Designing a minibinder for a Clostridium MazG domain protein

The site on this target, a MazG nucleotide pyrophosphohydrolase domain-containing protein from Clostridium, poses a problem of mixed chemistry. Its helices display aromatic and methionine side chains among arginines, lysines and aspartates, so a binder must cover nonpolar surface while accommodating charges of both signs.

Target sequence: MNLIKAYEEYTRVNNDYVNFIEGLVNSDLGDCNETQIKEELLCAQNSFESIKIRIDVEKVEEKDQENLRDLKYLVMDALFISADLVAFYKYKQPERFKMRAVNYINKKRRAEMFKDNHDGSCRV

Starting minibinder, 84 residues: SKEVYRKLIAILEELLPRIKGASREEREKIMDEIRDRMIRLYVDNEKLPEVKAILKAHHKPSFELTPERVEKVIEEVKKAERAA

Predicted complex (target, then binder):
Amino acid sequence: MNLIKAYEEYTRVNNDYVNFIEGLVNSDLGDCNETQIKEELLCAQNSFESIKIRIDVEKVEEKDQENLRDLKYLVMDALFISADLVAFYKYKQPERFKMRAVNYINKKRRAEMFKDNHDGSCRV
Amino acid sequence: SKEVYRKLIAILEELLPRIKGASREEREKIMDEIRDRMIRLYVDNEKLPEVKAILKAHHKPSFELTPERVEKVIEEVKKAERAA
């Protein structure tokens, strides 16, 4: 049960994150409220870190070990992009920001396509 | 333990020739592939601090993925392998 809840939390946080950074890319980082954008980027990073702390201590039966490993991968991947985008935004590297974000968005959109074709039980 | 370092070295050495002559966009895609494979190695094999430190080095704004930086990282991992 704790693994399922952690996956659901990751999915919710990641969906919000992808929508947020897609909005930034589509506006060409032209939003005037830099303080709010930086705070939202940091908030996302903190949310992913909270999930990582929770799953790092998770103990699961053998049948669930591969699912736990996959969730650990997803959370680590999210932590690295959230750190990258904070840095690229803070240090005014908009082209690196856009390239990194677009690659992540495309990865998540491809995962949604495969999920919808296969069984459709998971939104991310 | 030494096998994980050897796997990391193999990943980096495989990707090194692809970086030479690559556009900035192509290098960012290669960086994504490196990141993916290293995260998988980290998750699969013991959360080695050296893998985490290498991944963190890519976050510095002044860093670009160049053959010279990849060669430096390979040398650092080989040193860590000998120490393990």

All structures and binding effects here are model predictions, and experiments might show something different. Every mutation is in the binder, and each mutant is compared with the parent sequence, meaning the best design up to that point.

1. Phenylalanine 63 to alanine removes a helix 3 ring that only grazes target Arg96. Predicted affinity is essentially unchanged, and the parent sequence stays. The Ala63 backbone hydrogen bonds to Arg96, while binder Pro61 trades target Tyr91 and Gln93 for Ala87. The ring seems dispensable in this pose.

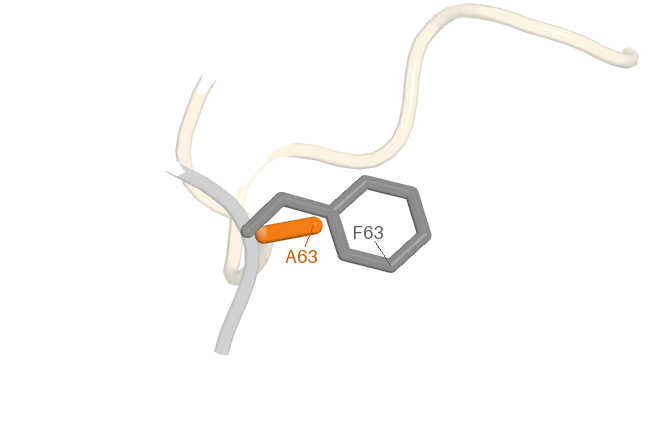
Phenylalanine 63 to alanine, with the old side chain gray and the new one orange; target residues, blue in these close-ups, are too distant to appear here. In every panel, a dashed line is a polar contact in that particular model; the text goes by what most predictions agree on, which may be fewer bonds.

2. Histidine 58 to tyrosine enlarges a helix 3 residue in faint contact with target Asp84 and Arg96. The mutant ties with the parent sequence in silico and is set aside. Tyr58 merely brushes Arg96, so the larger ring apparently finds little to hold.

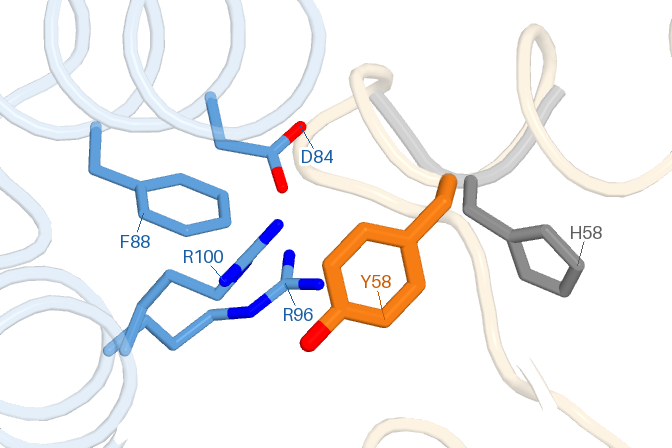
Histidine 58 to tyrosine, near target Asp84, Phe88, Arg96 and Arg100.

3. Phenylalanine 63 to glutamate puts an acid where the ring skims target Arg96. Predicted binding is about the same, and the mutation is dropped. Glu63 forms no salt bridge with the arginine, which suggests that it sits too far out for its charge to matter.

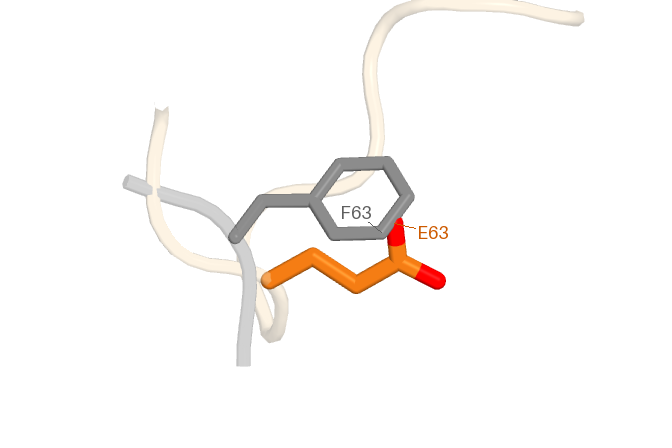
Phenylalanine 63 to glutamate, with no target residue near enough to draw.

4. Arginine 35 to lysine alters a helix 2 residue that pairs with target Asp84 and lies against the similarly charged Arg100. Predicted affinity holds level, so arginine stays. Lys35 pairs with target Asp77 instead, touches Phe80 and approaches Lys107, probably exchanging one balance of attraction and repulsion for another.

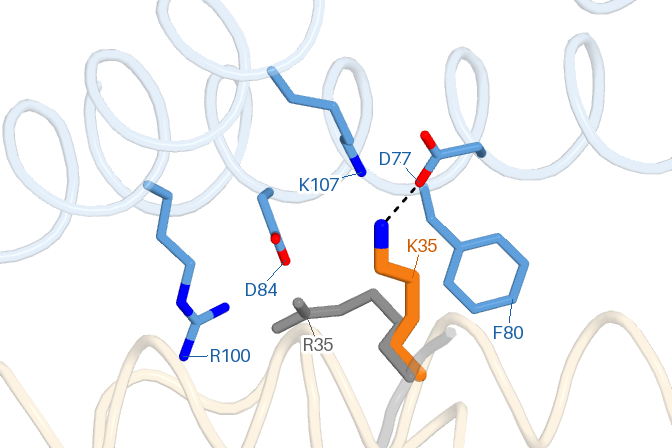
Arginine 35 to lysine, among target Asp77, Phe80, Asp84, Arg100 and Lys107.

5. This mutant combines aspartate 36 to phenylalanine, aspartate 44 to phenylalanine and lysine 60 to threonine. On helix 2, Asp36 hydrogen bonds to target Tyr73 and Asp44 pairs with target Arg69; on helix 3, Lys60 grazes target Arg96. Predicted binding is far weaker, and the set is discarded. No reliable pose emerges. Replacing two polar contacts with bulky rings is a plausible cause, though no mutation is isolated.

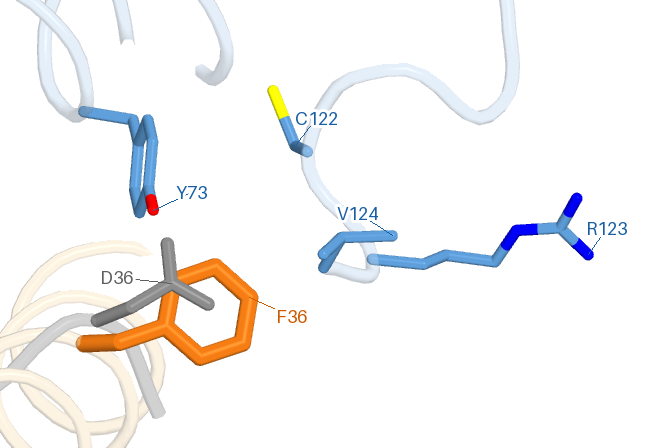
Aspartate 36 to phenylalanine, with target Tyr73, Cys122, Arg123 and Val124.

6. Arginine 40 to proline changes a helix 2 residue resting on target Tyr73. The mutation is expected neither to help nor to hurt, and is not kept. Pro40 still meets Tyr73, which may be why it is tolerated despite proline's tendency to disturb helices.

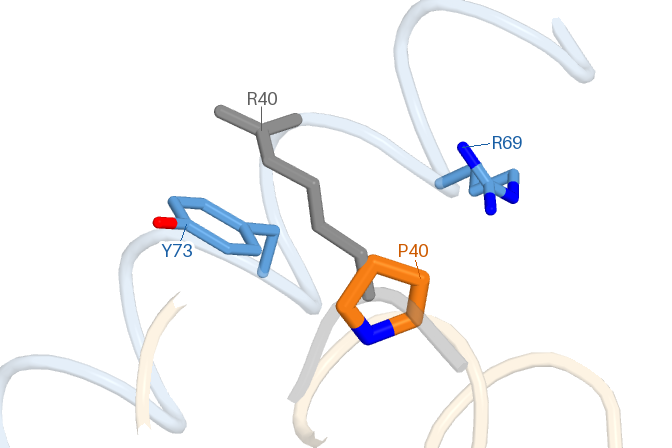
Arginine 40 to proline, beside target Arg69 and Tyr73.

7. Lysine 29 to arginine keeps the charge at a helix 2 position with no lasting target contact. The two designs are equivalent by the score, and lysine remains. Arg29 likewise finds no steady partner, consistent with a position outside the interface.

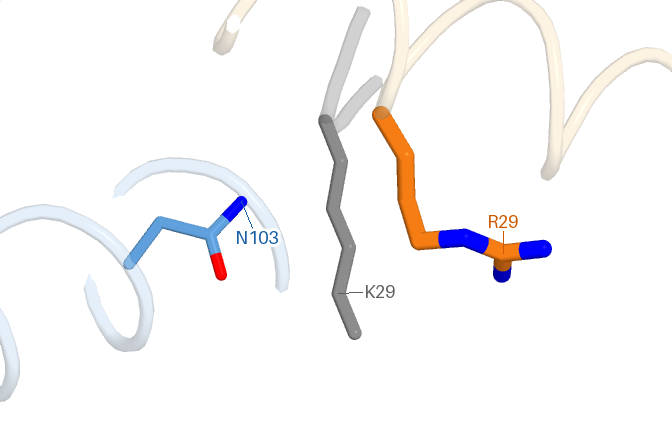
Lysine 29 to arginine, with target Asn103.

8. Valine 43 to tyrosine enlarges a helix 2 side chain nestled against target Arg69 and Lys72. Predicted affinity decreases sharply, so valine is retained. The binder can no longer be placed with confidence. A space that suits compact valine is probably too tight for a phenol ring.

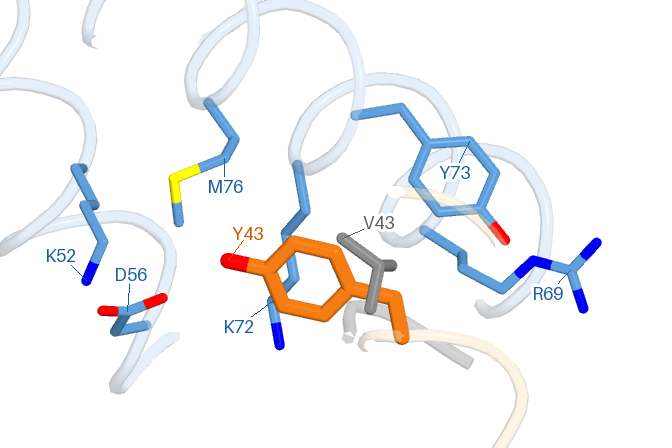
Valine 43 to tyrosine, with target residues including Arg69, Lys72, Tyr73 and Met76.

9. Alanine 22 to lysine, arginine 24 to leucine and isoleucine 39 to alanine come together. Ala22, in a loop, and Arg24, on helix 2, have no steady partners, while Ile39, further along that helix, touches target Tyr73, Met76, Asp77 and Phe80. The mutant outperforms in silico and becomes the parent sequence. Leu24 lies against target Arg96 and Met99, Ala39 keeps the isoleucine's partners except Asp77, and Lys22 stays free. The pose shifts, bringing binder Arg35 and Tyr42 onto target Phe80 as binder Leu55 leaves it. Leucine may supply nonpolar packing while alanine lets the helix resettle, but their shares cannot be separated.

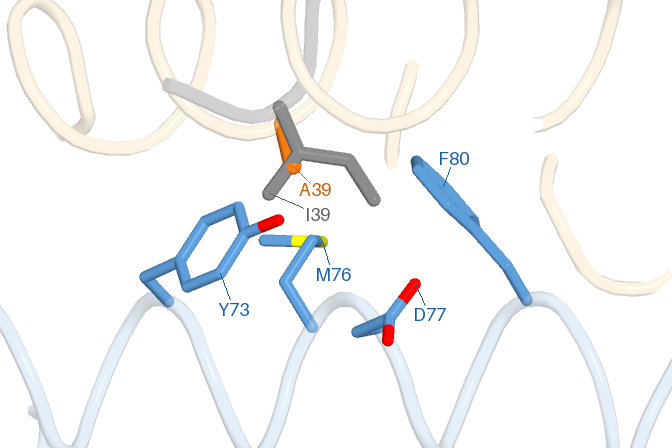
Isoleucine 39 to alanine, facing target Tyr73, Met76, Asp77 and Phe80.

10. Phenylalanine 63 to alanine returns in the shifted pose, where the Phe63 backbone hydrogen bonds to target Arg96. Predicted affinity increases, and the mutation is carried forward. Ala63 has no steady contact, while binder Met38 reaches target Phe80 and binder Glu25 leaves target Met99. The benefit looks indirect and, given the tie in mutant 1, dependent on the surrounding sequence or pose.

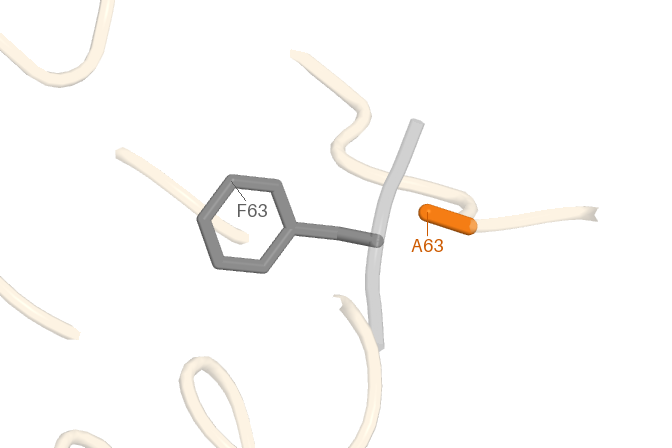
Phenylalanine 63 to alanine, with the old binder overlaid on the new pose and no target residue in range.

11. Lysine 60 to phenylalanine replaces a helix 3 side chain that leans on target Tyr91. This mutant is inferior by the score, and lysine stays. Phe60 makes no lasting contact, suggesting that the rigid ring cannot follow the flexible lysine to Tyr91.

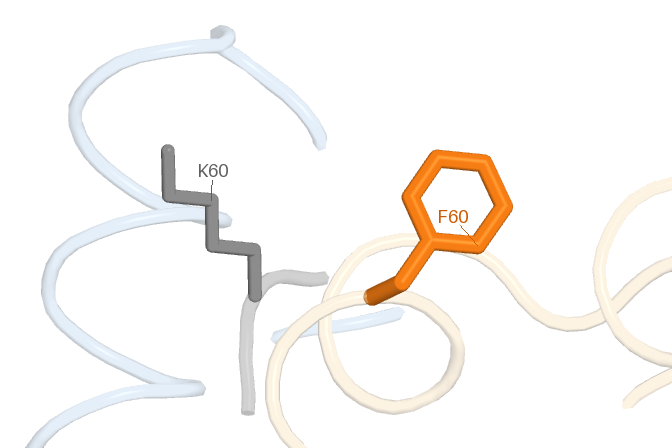
Lysine 60 to phenylalanine, with the old binder overlaid on the new pose and no target residue close enough to show.

12. Proline 61 to alanine changes a helix 3 residue touching target Gln93. Predicted binding is stronger, and the mutation joins the parent sequence. Ala61 has no steady partner, but binder His58 gains contact with target Phe80 as binder Ala39 loses it. Removing proline's backbone constraint may let helix 3 sit more favorably.

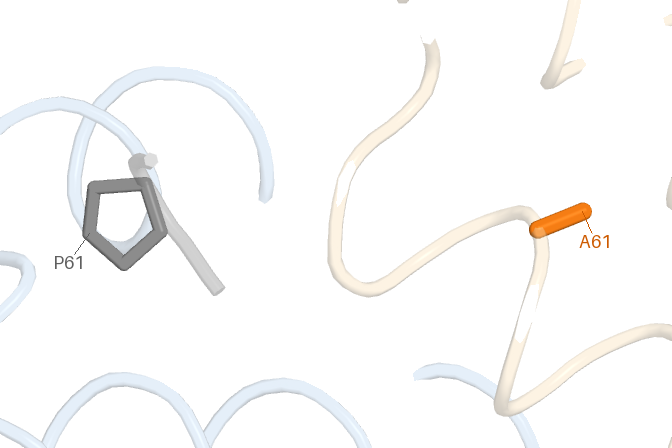
Proline 61 to alanine, with the old binder overlaid on the new pose and no target residue nearby.

13. Tyrosine 42 to phenylalanine removes the hydroxyl from a helix 2 ring set against target Lys52 and Met76. The mutant underperforms heavily in silico and is discarded. Phe42 keeps both partners and adds target Lys72, while binder Leu24 loses target Met99. The hydroxyl may suit these charged surroundings, but the contacts do not explain so large a loss.

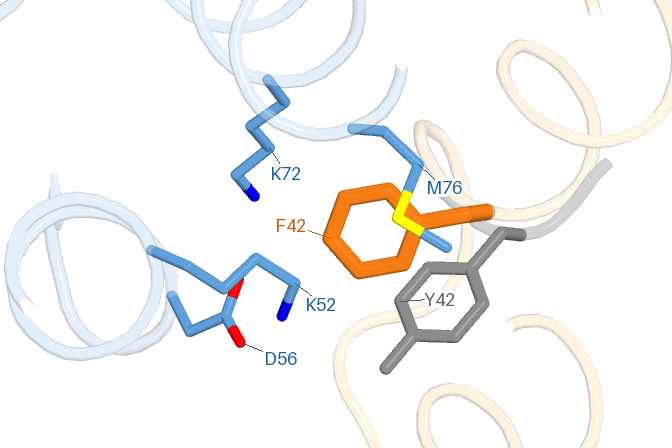
Tyrosine 42 to phenylalanine, among target Lys52, Asp56, Lys72 and Met76.

14. Leucine 24 to glutamate, glutamate 28 to lysine and histidine 58 to isoleucine are combined. Leu24 covers target Arg96 and Met99, Glu28 on the same helix pairs with that arginine, and His58 touches target Phe80. The set is expected to hurt greatly and is dropped. There is no dependable pose to inspect. Reversing the charge facing Arg96 and losing leucine's packing are both plausible causes, neither tested alone.

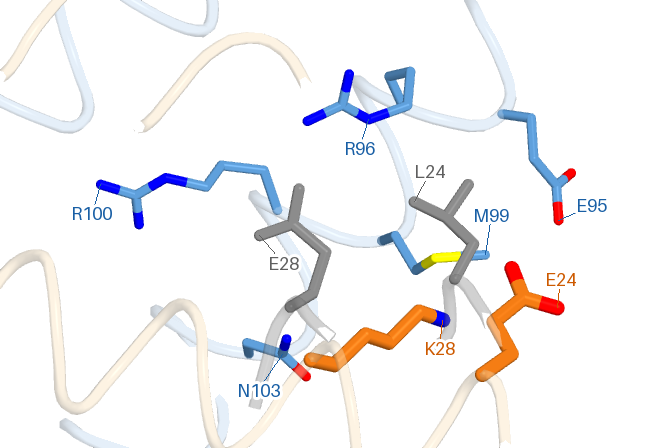
Glutamate 28 to lysine and leucine 24 to glutamate, overlaid on the earlier design's pose near target Glu95, Arg96, Met99, Arg100 and Asn103.

15. This mutant carries leucine 24 to proline, histidine 58 to tyrosine and alanine 63 to tyrosine. Leu24 contacts target Arg96 and Met99, His58 meets target Phe80, and the Ala63 backbone now bonds to Arg96. Predicted affinity hardly moves, and the parent sequence stands. Tyr58 keeps Phe80 and hydrogen bonds to target Asp84, and Tyr63 reaches target Tyr91, but Pro24 only skims Met99. Gains on helix 3 may offset losses on helix 2.

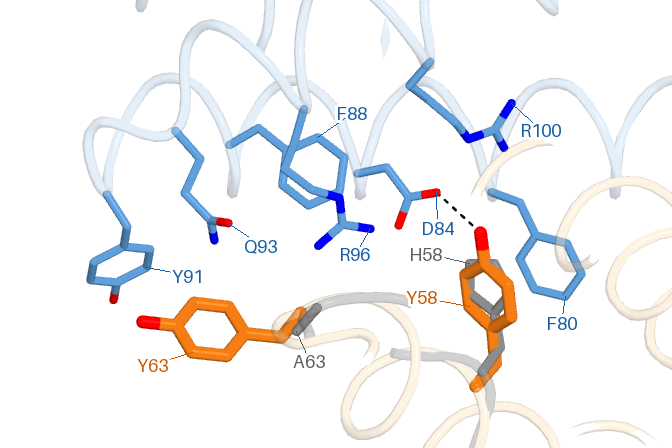
Alanine 63 to tyrosine and histidine 58 to tyrosine, with target residues including Phe80, Asp84, Tyr91, Gln93 and Arg96.

16. Methionine 38 to leucine introduces a branched side chain where helix 2 meets target Phe80. Predicted binding is comparable, so methionine remains. Leu38 touches the same ring, and either nonpolar residue appears adequate.

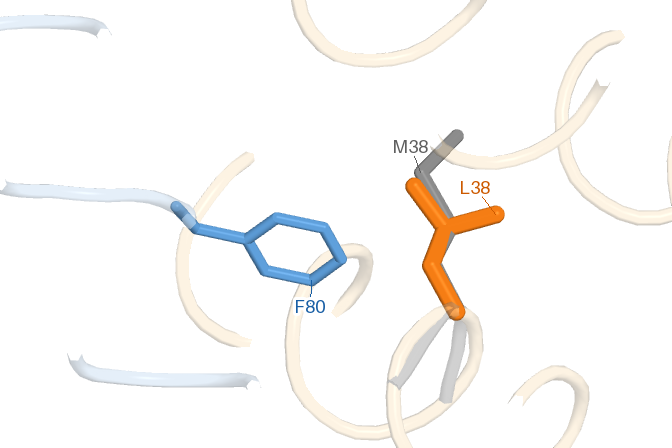
Methionine 38 to leucine, beside target Phe80.

17. Leucine 24 to glutamate is joined by aspartate 32 to glutamine and histidine 58 to asparagine. Leu24 rests on target Arg96 and Met99, Asp32 on helix 2 pairs with target Arg100, and His58 touches target Phe80. Predicted affinity decreases steeply, and none is kept. Glu24 retains only Met99, Gln32 just brushes target Lys107, and Asn58 still meets Phe80. Binder Glu28 also loses Arg96, so broken salt bridges to both arginines are a likely cause, although no single mutation can be blamed.

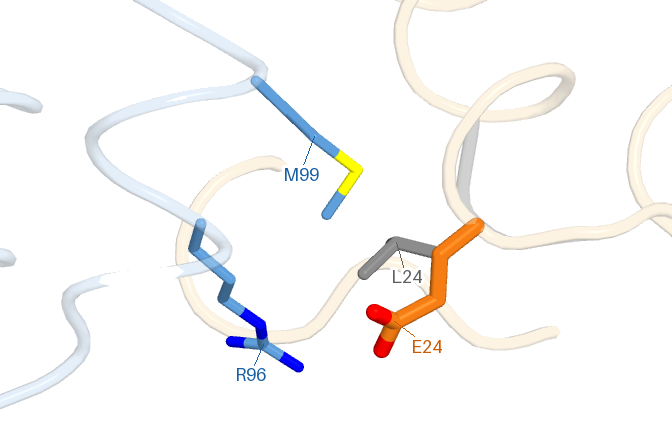
Leucine 24 to glutamate, with target Arg96 and Met99.

18. Glutamate 46 to phenylalanine replaces a loop acid that pairs with target Lys72 but lies near target Asp56. The result in silico is a draw, and glutamate stays. Phe46 rests against Asp56; losing an attraction and a repulsion together may leave little net change.

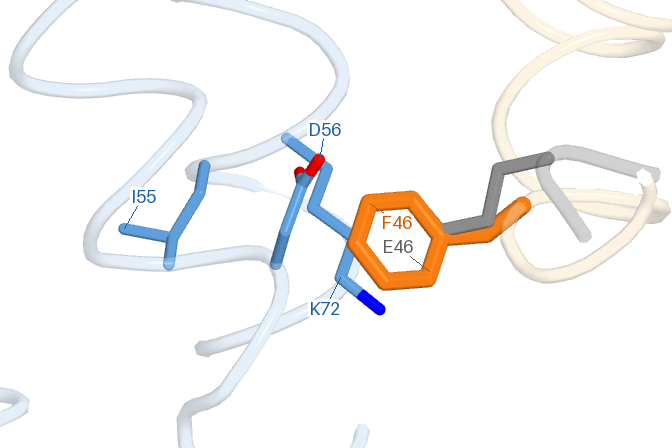
Glutamate 46 to phenylalanine, near target Ile55, Asp56 and Lys72.

The best design overall is mutant 12, whose predicted binding is far stronger than that of the start and whose interface is modelled with confidence. It carries alanine 22 to lysine, arginine 24 to leucine, isoleucine 39 to alanine, proline 61 to alanine and phenylalanine 63 to alanine.

Final sequence: SKEVYRKLIAILEELLPRIKGKSLEEREKIMDEIRDRMARLYVDNEKLPEVKAILKAHHKASAELTPERVEKVIEEVKKAERAA

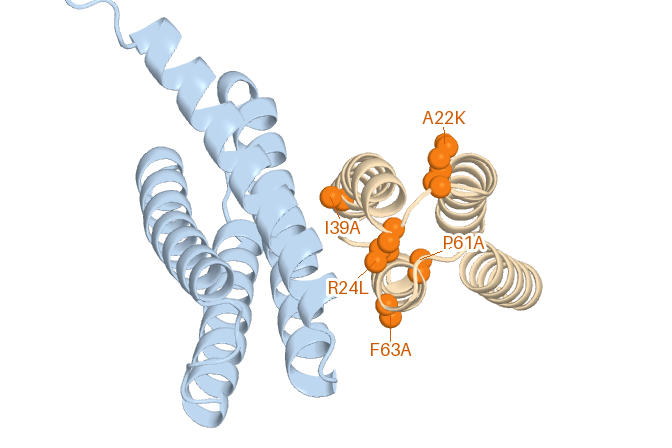
The whole final complex, with the target pale blue, the binder pale orange and side chains that differ from the start as orange spheres.

The predictions favor a binder whose helix 2 carries most of the interface with closely fitted side chains. These are compact Val43 against target Lys72, Tyr42 with its hydroxyl against target Lys52 and Met76, and methionine or leucine at 38 against target Phe80. Nonpolar Leu24 over target Arg96 and Met99 and small Ala39 at target Tyr73 are favored as part of a group of mutations.

Around that packing, the favored design meets the target's positive charges with acids: binder Glu28, Asp32, Asp36 and Asp44 pair with target Arg96, Arg100, Lys107 and Arg69, respectively. Either arginine or lysine at binder position 35 finds a target aspartate. On helix 3, the predictions prefer alanine at 61, alanine at 63 once the pose has shifted, and lysine over phenylalanine at 60.

The predictions argue against a bulky ring at binder position 43, phenylalanine at 42, and combinations that remove helix 2 acids, including those that also place glutamate at 24. Added aromatic bulk brings no net predicted gain anywhere it is tried, whereas every retained step includes a smaller side chain and rearranges contacts elsewhere.